# Tuning a minibinder against a Xanthomonadales STAS domain protein

The starting design was an 84-residue minibinder that laid three strands across a mostly helical face of a STAS domain-containing protein from a Xanthomonadales bacterium.

Target: MEVKSADYRVGAEEGANTVSLEGTLRLNGADEYQPIQQLLDEVLARASGGECCWDLRQLQFLNSSGINMLYQLVIKARRMGNVQMRVIGSKDVAWQSKSLANMTRFMPGLELVLE

Starting binder: NLKRKVKVKVKSKIIGGTFIVQVTVDDDGTITTVTIYIPVEDPDTTFDVNALYDPDIGLAAVFITARLGDEEEQRQFVFDLKNQ

The predicted pose of the binder on its target:
Amino acid sequence: MEVKSADYRVGAEEGANTVSLEGTLRLNGADEYQPIQQLLDEVLARASGGECCWDLRQLQFLNSSGINMLYQLVIKARRMGNVQMRVIGSKDVAWQSKSLANMTRFMPGLELVLE
Amino acid sequence: NLKRKVKVKVKSKIIGGTFIVQVTVDDDGTITTVTIYIPVEDPDTTFDVNALYDPDIGLAAVFITARLGDEEEQRQFVFDLKNQ
């Protein structure tokens, strides 16, 4: 599964229920993010009873609408109650350190790895 | 089977060199408002705001992008509304 443009790519890796988000995401509001939200939501639903991983290491920028979308999905994952969430981010990407740390407040069991 | 109604409203404006964001959370009739103040150093700065609230744990998050020309900066704030 893949959603892509000249500036970004969102795809699901085989075998690990891992979604990679890459590039620059500056979409205008929830409507434009809907294809990406649908991909992420589908992978999360398939990960029920198992693990779901987001690899954000190559996601250089995510705007406020995009961060809001990710938080909404984390809240959904917590409510499912049967998914082990793992988020892999980069210490070198400015928005990620604080935003991903705060994300764990919405799902305390979320495993955050900053490389 | 009762649905809990949650509404989040965001109002924002720039007054006197300050960007003011007011987030009002209506959690099934219980209304809470939080206000964020951000100094505006350059009047050409524009802002985009998104907010959410999780009623299960009582946390609200506010996400703000400030843009000036080709430069962008993100800020976020988390509020615990159960312990206000």
């Amino acid at each position: 599964m893949e959603v892509k443009s000249a500036d970004y790519r969102v795809g699901a890796e085989e075998g690990a229920n891992t979604v990679s988000l890459e590039g620059t995401l500056r979409l205008n509001g929830a409507d434009e993010y809907q294809p990406i939200q649908q991909l992420l939501d589908e992978v999360l639903a398939r990960a029920s009873g198992g693990e779901c991983c987001w690899d954000l290491r190559q996601l250089q920028f995510l705007n406020s609408s995009g961060i809001n979308m990710l938080y909404q999905l984390v809240i959904k994952a917590r409510r499912m109650g049967n998914v082990q969430m793992r988020v892999i981010g980069s210490k070198d990407v400015a928005w990620q350190s604080k935003s991903l740390a705060n994300m764990t407040r919405f799902m305390p069991g979320l495993e955050l790895v900053l490389e | 089977n009762l649905k809990r109604k949650v509404k989040v409203k965001v109002k924002s404006k720039i007054i006197g060199g300050t960007f003011i964001v007011q987030v009002t959370v209506d959690d099934d009739g219980t209304i809470t408002t939080v206000t964020i103040y951000i100094p505006v150093e350059d009047p050409d700065t524009t802002f985009d705001v998104n907010a959410l609230y999780d009623p299960d744990i009582g946390l609200a998050a506010v996400f703000i992008t400030a843009r000036l020309g080709d430069e962008e900066e993100q800020r976020q704030f988390v509020f615990d509304l159960k312990n206000q």

Binder strands 4 and 5 lay along the target helix running from Ser64 to Arg79, and also reached the target's Phe106. Strand 6 stretched from the target loops bearing Arg26 and Phe61 to the helical stretch around Ser99. All structures and binding effects here were computed, with nothing measured.

## The sheet and its connecting loop

Step 1 swapped binder Ile57 to Arg, Ala60 to Asp, Arg67 to Gln and Gln76 to Ser. Following these swaps, predicted binding was greatly reduced. No reliable complex emerged, so there were no new contacts to inspect. Ile57 had rested on target Phe106, and Gln76 had hydrogen bonded to target Tyr71 and Ser99, but no single swap could be blamed.

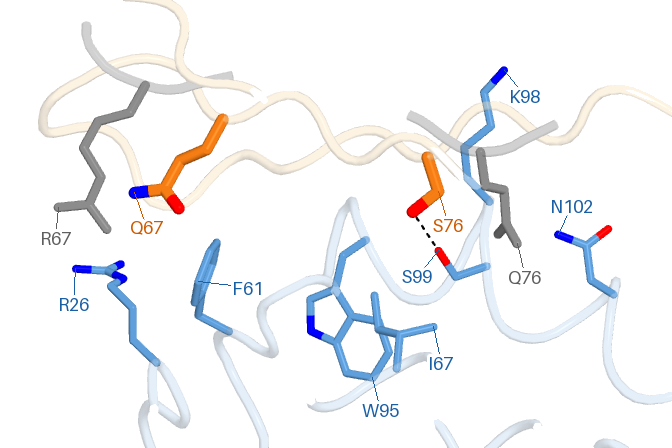
Gln76 to Ser and Arg67 to Gln with target residues including Arg26 and Ser99; in the close-ups, old side chains are gray, new ones orange and target residues blue. Here and below, any dashes link polar atoms that lie close in one sampled model; some don't hold up in repeat predictions, and the text doesn't count them.

Step 2 swapped Asp48 to Glu, Leu52 to Pro, Asp54 to Tyr and Ile57 to Val. Predicted affinity was badly compromised. Tyr54 spread along the target helix, but the salt bridge to target Arg78 was gone. Pro52 met target Asn68 instead of Tyr71 and Phe106, and binder Asn50 lost its hydrogen bond to target Ser65. Proline lacks a backbone NH and may have disturbed strand 4, though it was not tested alone.

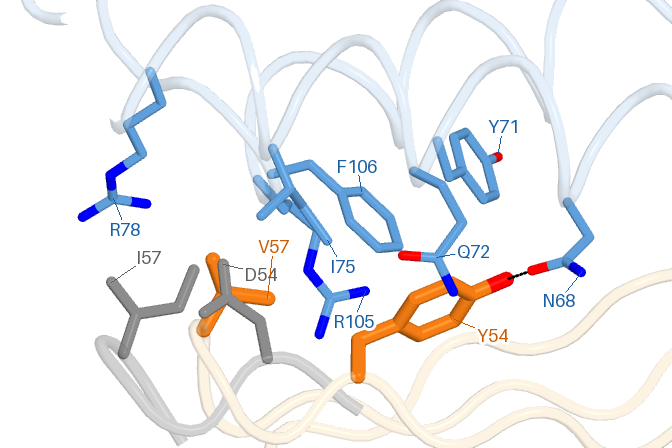
Asp54 to Tyr and Ile57 to Val near target Tyr71, Ile75, Arg78 and Phe106.

## Strand 6 and the middle of the sheet

Step 3 swapped Gln74 to Leu, and this variant had higher predicted affinity than the running best. On strand 6, the glutamine had touched target Phe61 and Asn63 and hydrogen bonded to the backbone of target Leu62. Leucine instead nestled against target Ser64, Ile67 and Trp95. Covering that largely nonpolar patch was probably worth more than the hydrogen bond. Leu74 was carried forward.

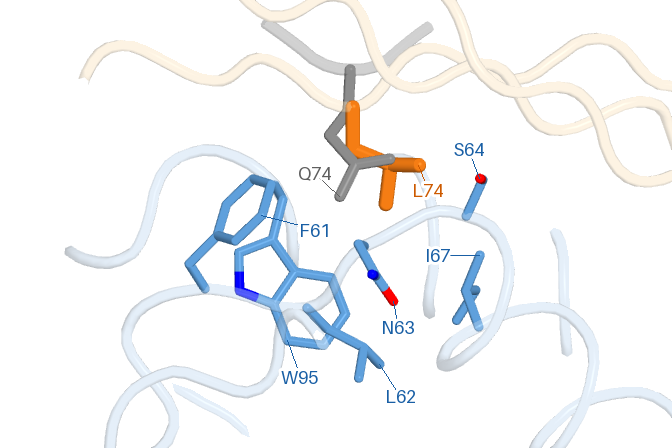
Gln74 to Leu among target Phe61, Leu62, Ile67 and Trp95.

Step 4 swapped the neighboring Glu73 to Ser. Predicted binding strength seemed level with the running best. Both side chains only grazed target Phe61, leaving little to gain or lose, and Glu73 stayed.

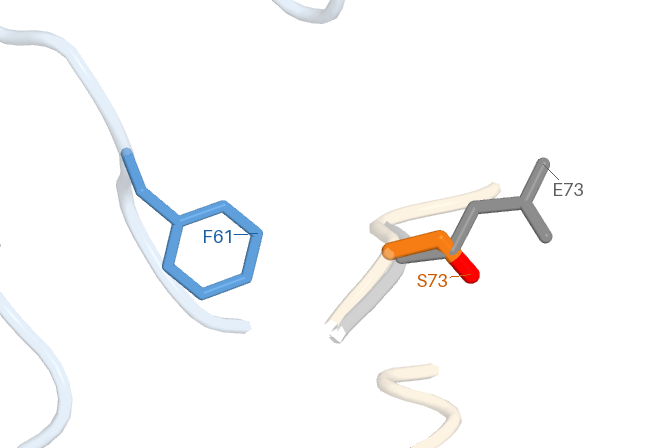
Glu73 to Ser beside target Phe61.

Step 5 swapped Ala61 to Leu on strand 5, after which predicted binding was reduced. Leucine kept the contact with target Phe106 and added target Tyr71, but binder Val78 came away from target Asn102 and Arg105. The extra bulk may have nudged the neighboring strand out of place. Ala61 was retained.

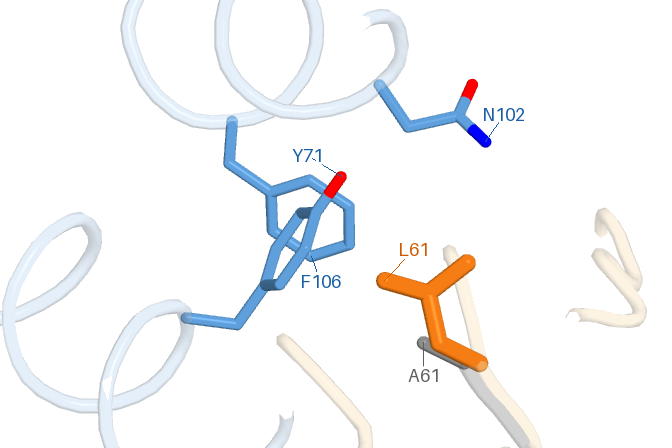
Ala61 to Leu with target Tyr71, Asn102 and Phe106.

## Around the target's Ser64 and Ser65

Step 6 swapped Asn50 to Asp on strand 4. Predicted affinity was essentially unaltered. Aspartate has nearly the same shape as asparagine, and it reproduced the hydrogen bonds to target Ser64 and Ser65 and the contact with target Asn68. Asn50 stayed.

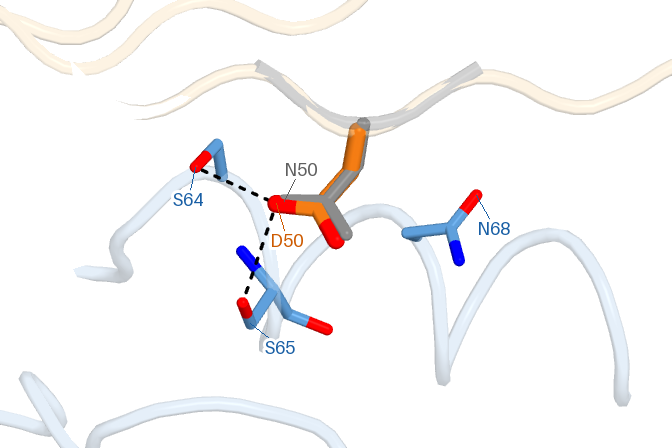
Asn50 to Asp facing target Ser64, Ser65 and Asn68.

Step 7 swapped Asp48 to Met, Thr65 to Ser, Glu71 to Asp and Gln76 to Ser. Against the running best, this variant's modelled affinity was higher. Where Asp48 had hardly reached target Ser64, Met48 hydrogen bonded to it through its own backbone. Binder Ser65 kept threonine's hydrogen bonds and settled closer against target Asn63 and Ser64. Ser76 held on to target Ser99 but released target Tyr71, while binder position 71 had no lasting contact either way.

Elsewhere, binder Leu52 reached target Ile75, and Glu73 formed a salt bridge with target Lys98. Smaller side chains may have let the sheet sit more snugly, but the credit belonged to the group, and all four swaps were carried forward. Ser76 had also appeared in step 1, a reminder that a group's result says little about each member.

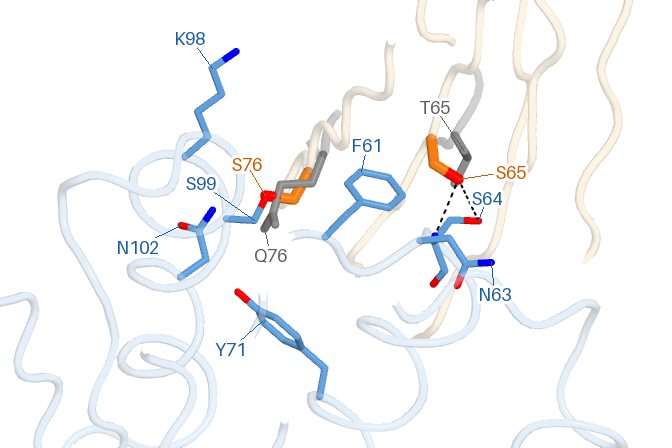
Thr65 to Ser and Gln76 to Ser near target Asn63, Ser64, Tyr71 and Ser99.

Step 8 swapped Asn50 to Lys, Ala51 to Val, Asp54 to Phe and Phe63 to Tyr. Predicted binding strength fell far below the running best. Lys50 made none of asparagine's hydrogen bonds, and Val51 made no lasting contact. Phe54 still touched target Ile75 and Phe106 but could not form salt bridges with target Arg78 and Arg79. Tyr63 kept phenylalanine's partners. Losing polar anchors at both ends of strand 4 was a plausible cause.

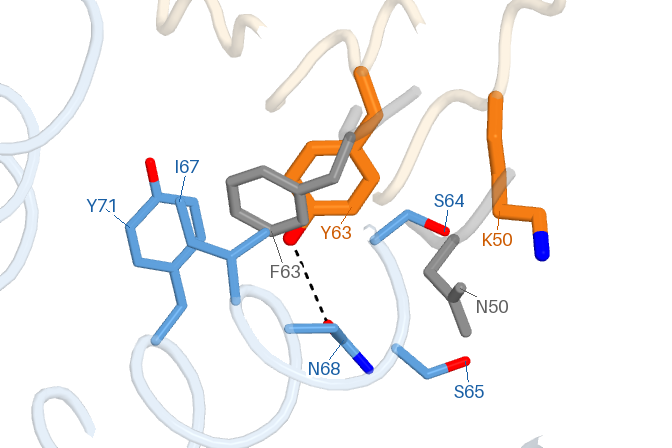
Phe63 to Tyr and Asn50 to Lys along target Ser64, Ser65, Ile67, Asn68 and Tyr71.

## The nonpolar patches and the strand 6 edge

Step 9 swapped Ile57 to Val, Ala61 to Gly, Leu74 to Arg and Val78 to Glu. With these swaps, predicted binding was sharply reduced, and the binder found no dependable placement. Leu74 had covered target Ile67 and Trp95, while the other three had all touched target Phe106. Bringing charges to these greasy surfaces while trimming the packing was probably costly.

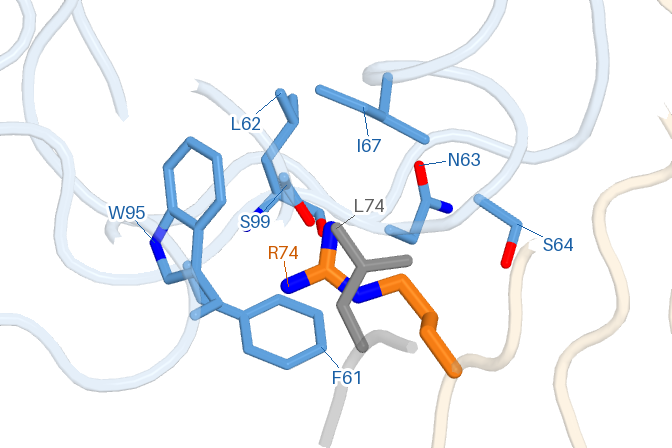
Leu74 to Arg with target Phe61, Ile67 and Trp95.

Step 10 swapped Glu73 to Met. Expected affinity was about unaltered. The salt bridge to target Lys98 disappeared, and methionine merely brushed target Phe61, which suggested that this ion pair contributed little. Glu73 remained.

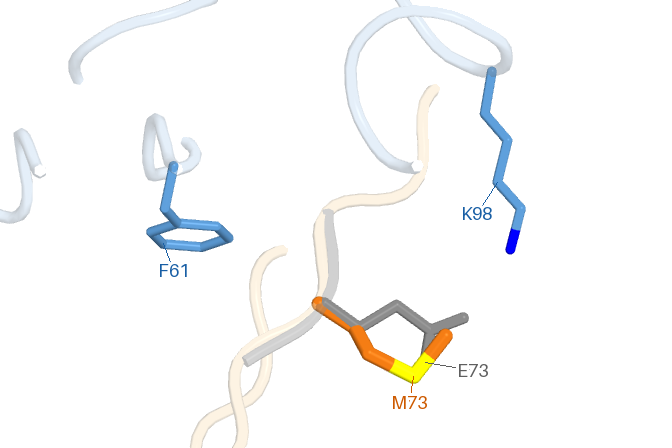
Glu73 to Met with target Phe61 and Lys98.

Step 11 swapped Phe63 to Glu, Ser65 to Asn, Arg67 to Ile and Ser76 to Trp. This variant's predicted affinity was far lower than that of the running best, and the model of the complex was too uncertain to read. Phe63 had lain against target Ile67 and Tyr71, an unwelcoming place for a carboxylate. Both serines had made close hydrogen bonds where larger residues might not fit. Any of these changes could have contributed.

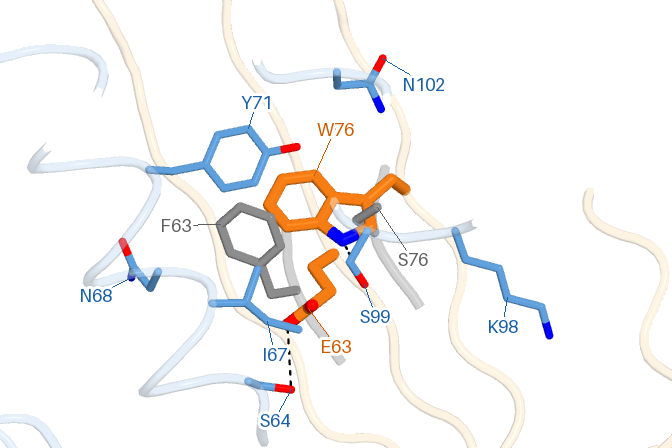
Phe63 to Glu and Ser76 to Trp near target Ile67, Tyr71 and Ser99.

Step 12 swapped Leu74 to Phe. Computed binding strength seemed much lower than for the running best. The ring still reached target Ile67 and Trp95, but touched Leu62 and Asn63 in place of Phe61 and Ser64. Binder Ser65 also lost its packing against target Asn63 and Ser64. Since this swap came alone, it suggested that the site needed leucine's size and shape as well as its hydrophobicity.

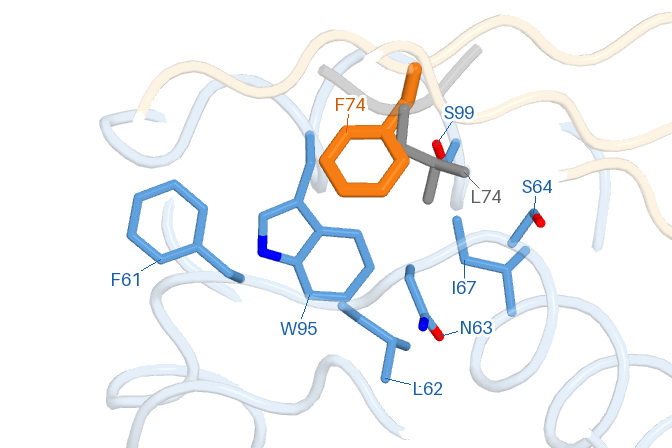
Leu74 to Phe among target Phe61, Leu62, Asn63, Ile67 and Trp95.

Step 13 swapped Glu72 to Met, and predicted binding came out much the same. Methionine gave up the salt bridge to target Arg26 and lay against the target's Arg26, Phe61, Leu62 and Asn63. The broader packing may have offset the lost charge pairing. Glu72 was kept.

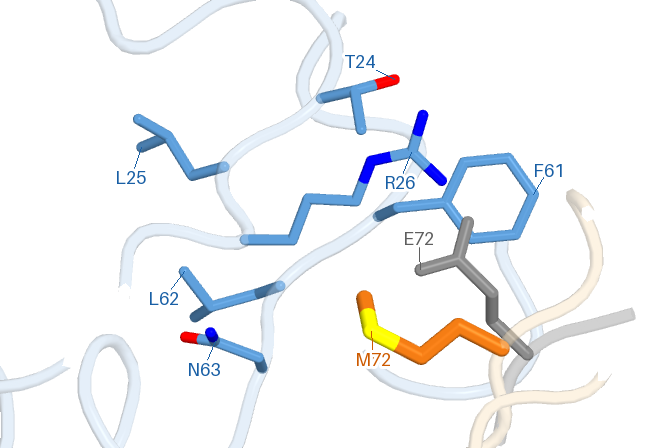
Glu72 to Met by target Arg26, Phe61, Leu62 and Asn63.

## The target's long helix and the flanking sites

Step 14 swapped Met48 to Thr, Val49 to Lys, Asp56 to Tyr and Ile57 to Met. Predicted affinity was effectively unaltered. Thr48 and the backbone of Lys49 both hydrogen bonded to target Ser64. In the loop, Tyr56 traded salt bridges with target Arg78 and Arg79 for packing on Arg78, and Met57 left target Phe106 for Pro108 while still touching Arg78. The loop appeared adaptable, at least in this combination, and the running best stood.

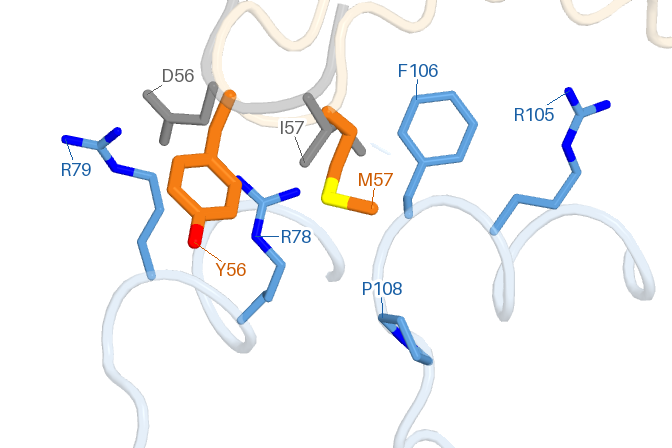
Ile57 to Met and Asp56 to Tyr near target Arg78, Arg79, Phe106 and Pro108.

Step 15 swapped Met48 to His, Pro55 to Lys, Phe63 to Met and Glu73 to Asp. Relative to the running best, the variant's predicted affinity was lower. His48, Met63 and Asp73 all kept their predecessors' partners, and Lys55 had no stable contact where proline had skimmed target Arg79. However, binder Asp54 lost its salt bridge to target Arg78 and its contact with target Phe106. A shifted loop or the missing aromatic ring might have been responsible, but the contacts did not settle it.

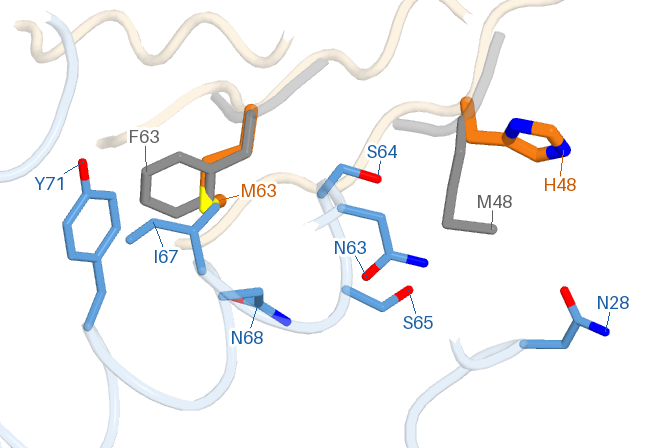
Phe63 to Met and Met48 to His with target Ser64, Ile67, Asn68 and Tyr71.

Step 16 swapped Ser76 to Thr. Modelled binding strength seemed on a par with the running best. Threonine kept the hydrogen bond and packing with target Ser99, so its extra methyl group apparently fitted without adding much. Ser76 stayed.

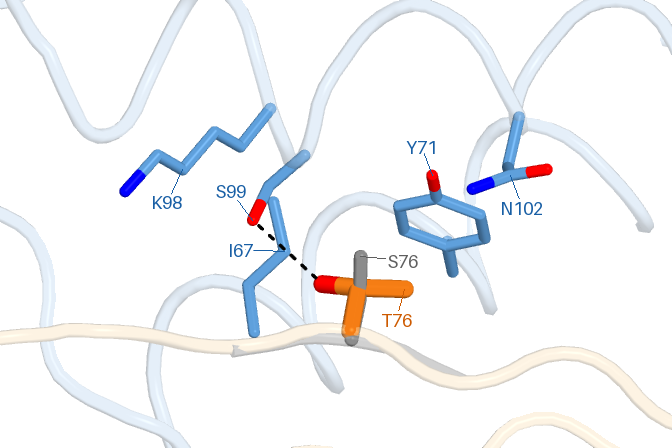
Ser76 to Thr with target Tyr71, Ser99 and Asn102.

Step 17 swapped Asn50 to Ile, Asp54 to Phe, Phe63 to Arg and Leu74 to Phe. Following this set, predicted binding was drastically reduced, with no trustworthy docking arrangement. Phe74 had already been damaging alone. The other swaps removed the groups that had bonded to the target's serines and arginines, and put a charge where Phe63 had met target Ile67 and Tyr71. Their separate costs were unknown.

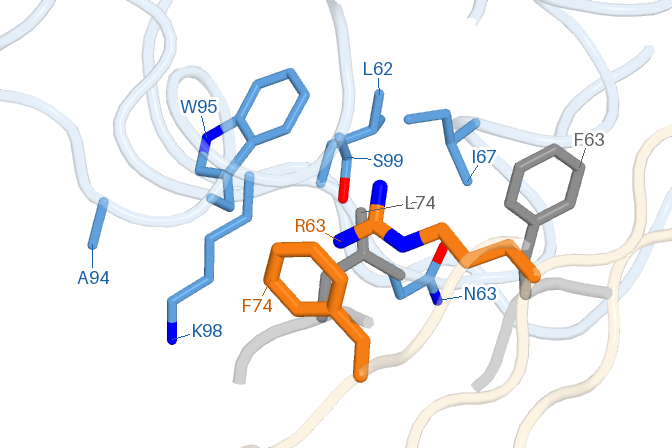
Leu74 to Phe and Phe63 to Arg, with the variant laid onto the earlier design's pose, near target Leu62, Ile67 and Trp95.

Step 18 swapped Glu72 to Asp. Predicted affinity was practically unaltered. The shorter acid still paired with target Arg26 and touched target Phe61, so exact length seemed unimportant here. Glu72 was retained.

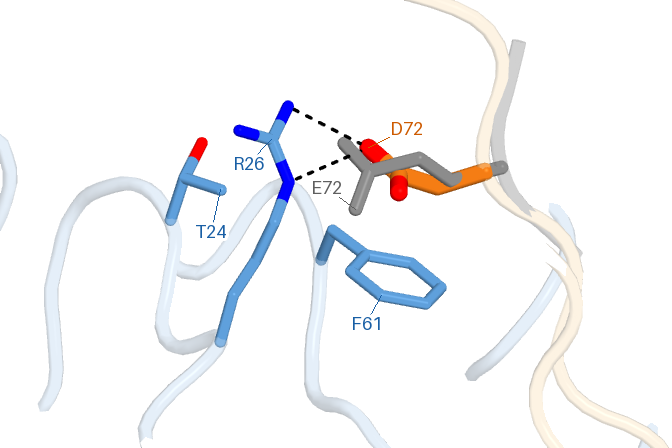
Glu72 to Asp with target Thr24, Arg26 and Phe61.

## What this target wants from a binder

The best design overall came from step 7. It combined Gln74 to Leu with Asp48 to Met, Thr65 to Ser, Glu71 to Asp and Gln76 to Ser. It had a confidently modelled interface and was predicted to bind better than the start.

Final binder: NLKRKVKVKVKSKIIGGTFIVQVTVDDDGTITTVTIYIPVEDPDTTFMVNALYDPDIGLAAVFISARLGDDEELRSFVFDLKNQ

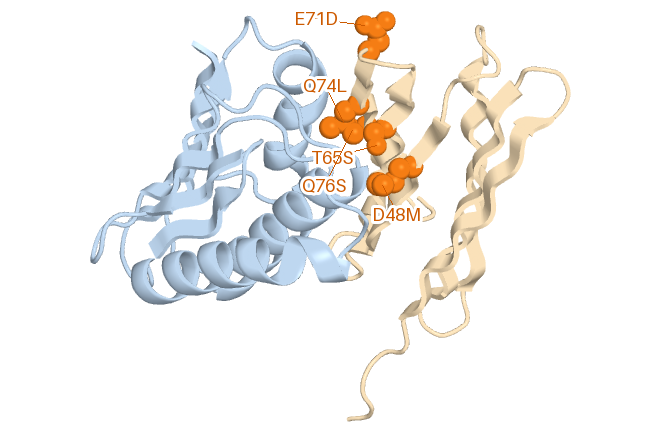
The whole final complex, with the target pale blue, the binder pale orange and the side chains that differ from the start as orange spheres.

The predictions favored a well-fitted nonpolar center. The clearest preference was for leucine at binder position 74, against target Ile67 and Trp95, where it beat both glutamine and phenylalanine. Binder position 61 did better with alanine than leucine, beside Leu52, Leu59 and Val78 around target Phe106. Phe63 covered target Ile67 and Tyr71, and every variant replacing it fared worse, although all carried other swaps.

Around that center, the models favored compact polar side chains on the binder: Asn or Asp at 50 and Ser at 65 for the target's Ser64 and Ser65 region, and Ser or Thr at 76 for target Ser99. Asp54, facing target Arg78 and Arg79, also looked worth keeping. The evidence for positions 54 and 65 came only from grouped swaps.

Binder positions 72 and 73 could give up their salt bridges at little predicted cost, and positions 48, 49, 56 and 57 tolerated a joint change. The predictions argued against extra bulk at 61 or 74 and, less directly, against charges on the nonpolar patches, proline within strand 4 and the loss of that strand's polar anchors.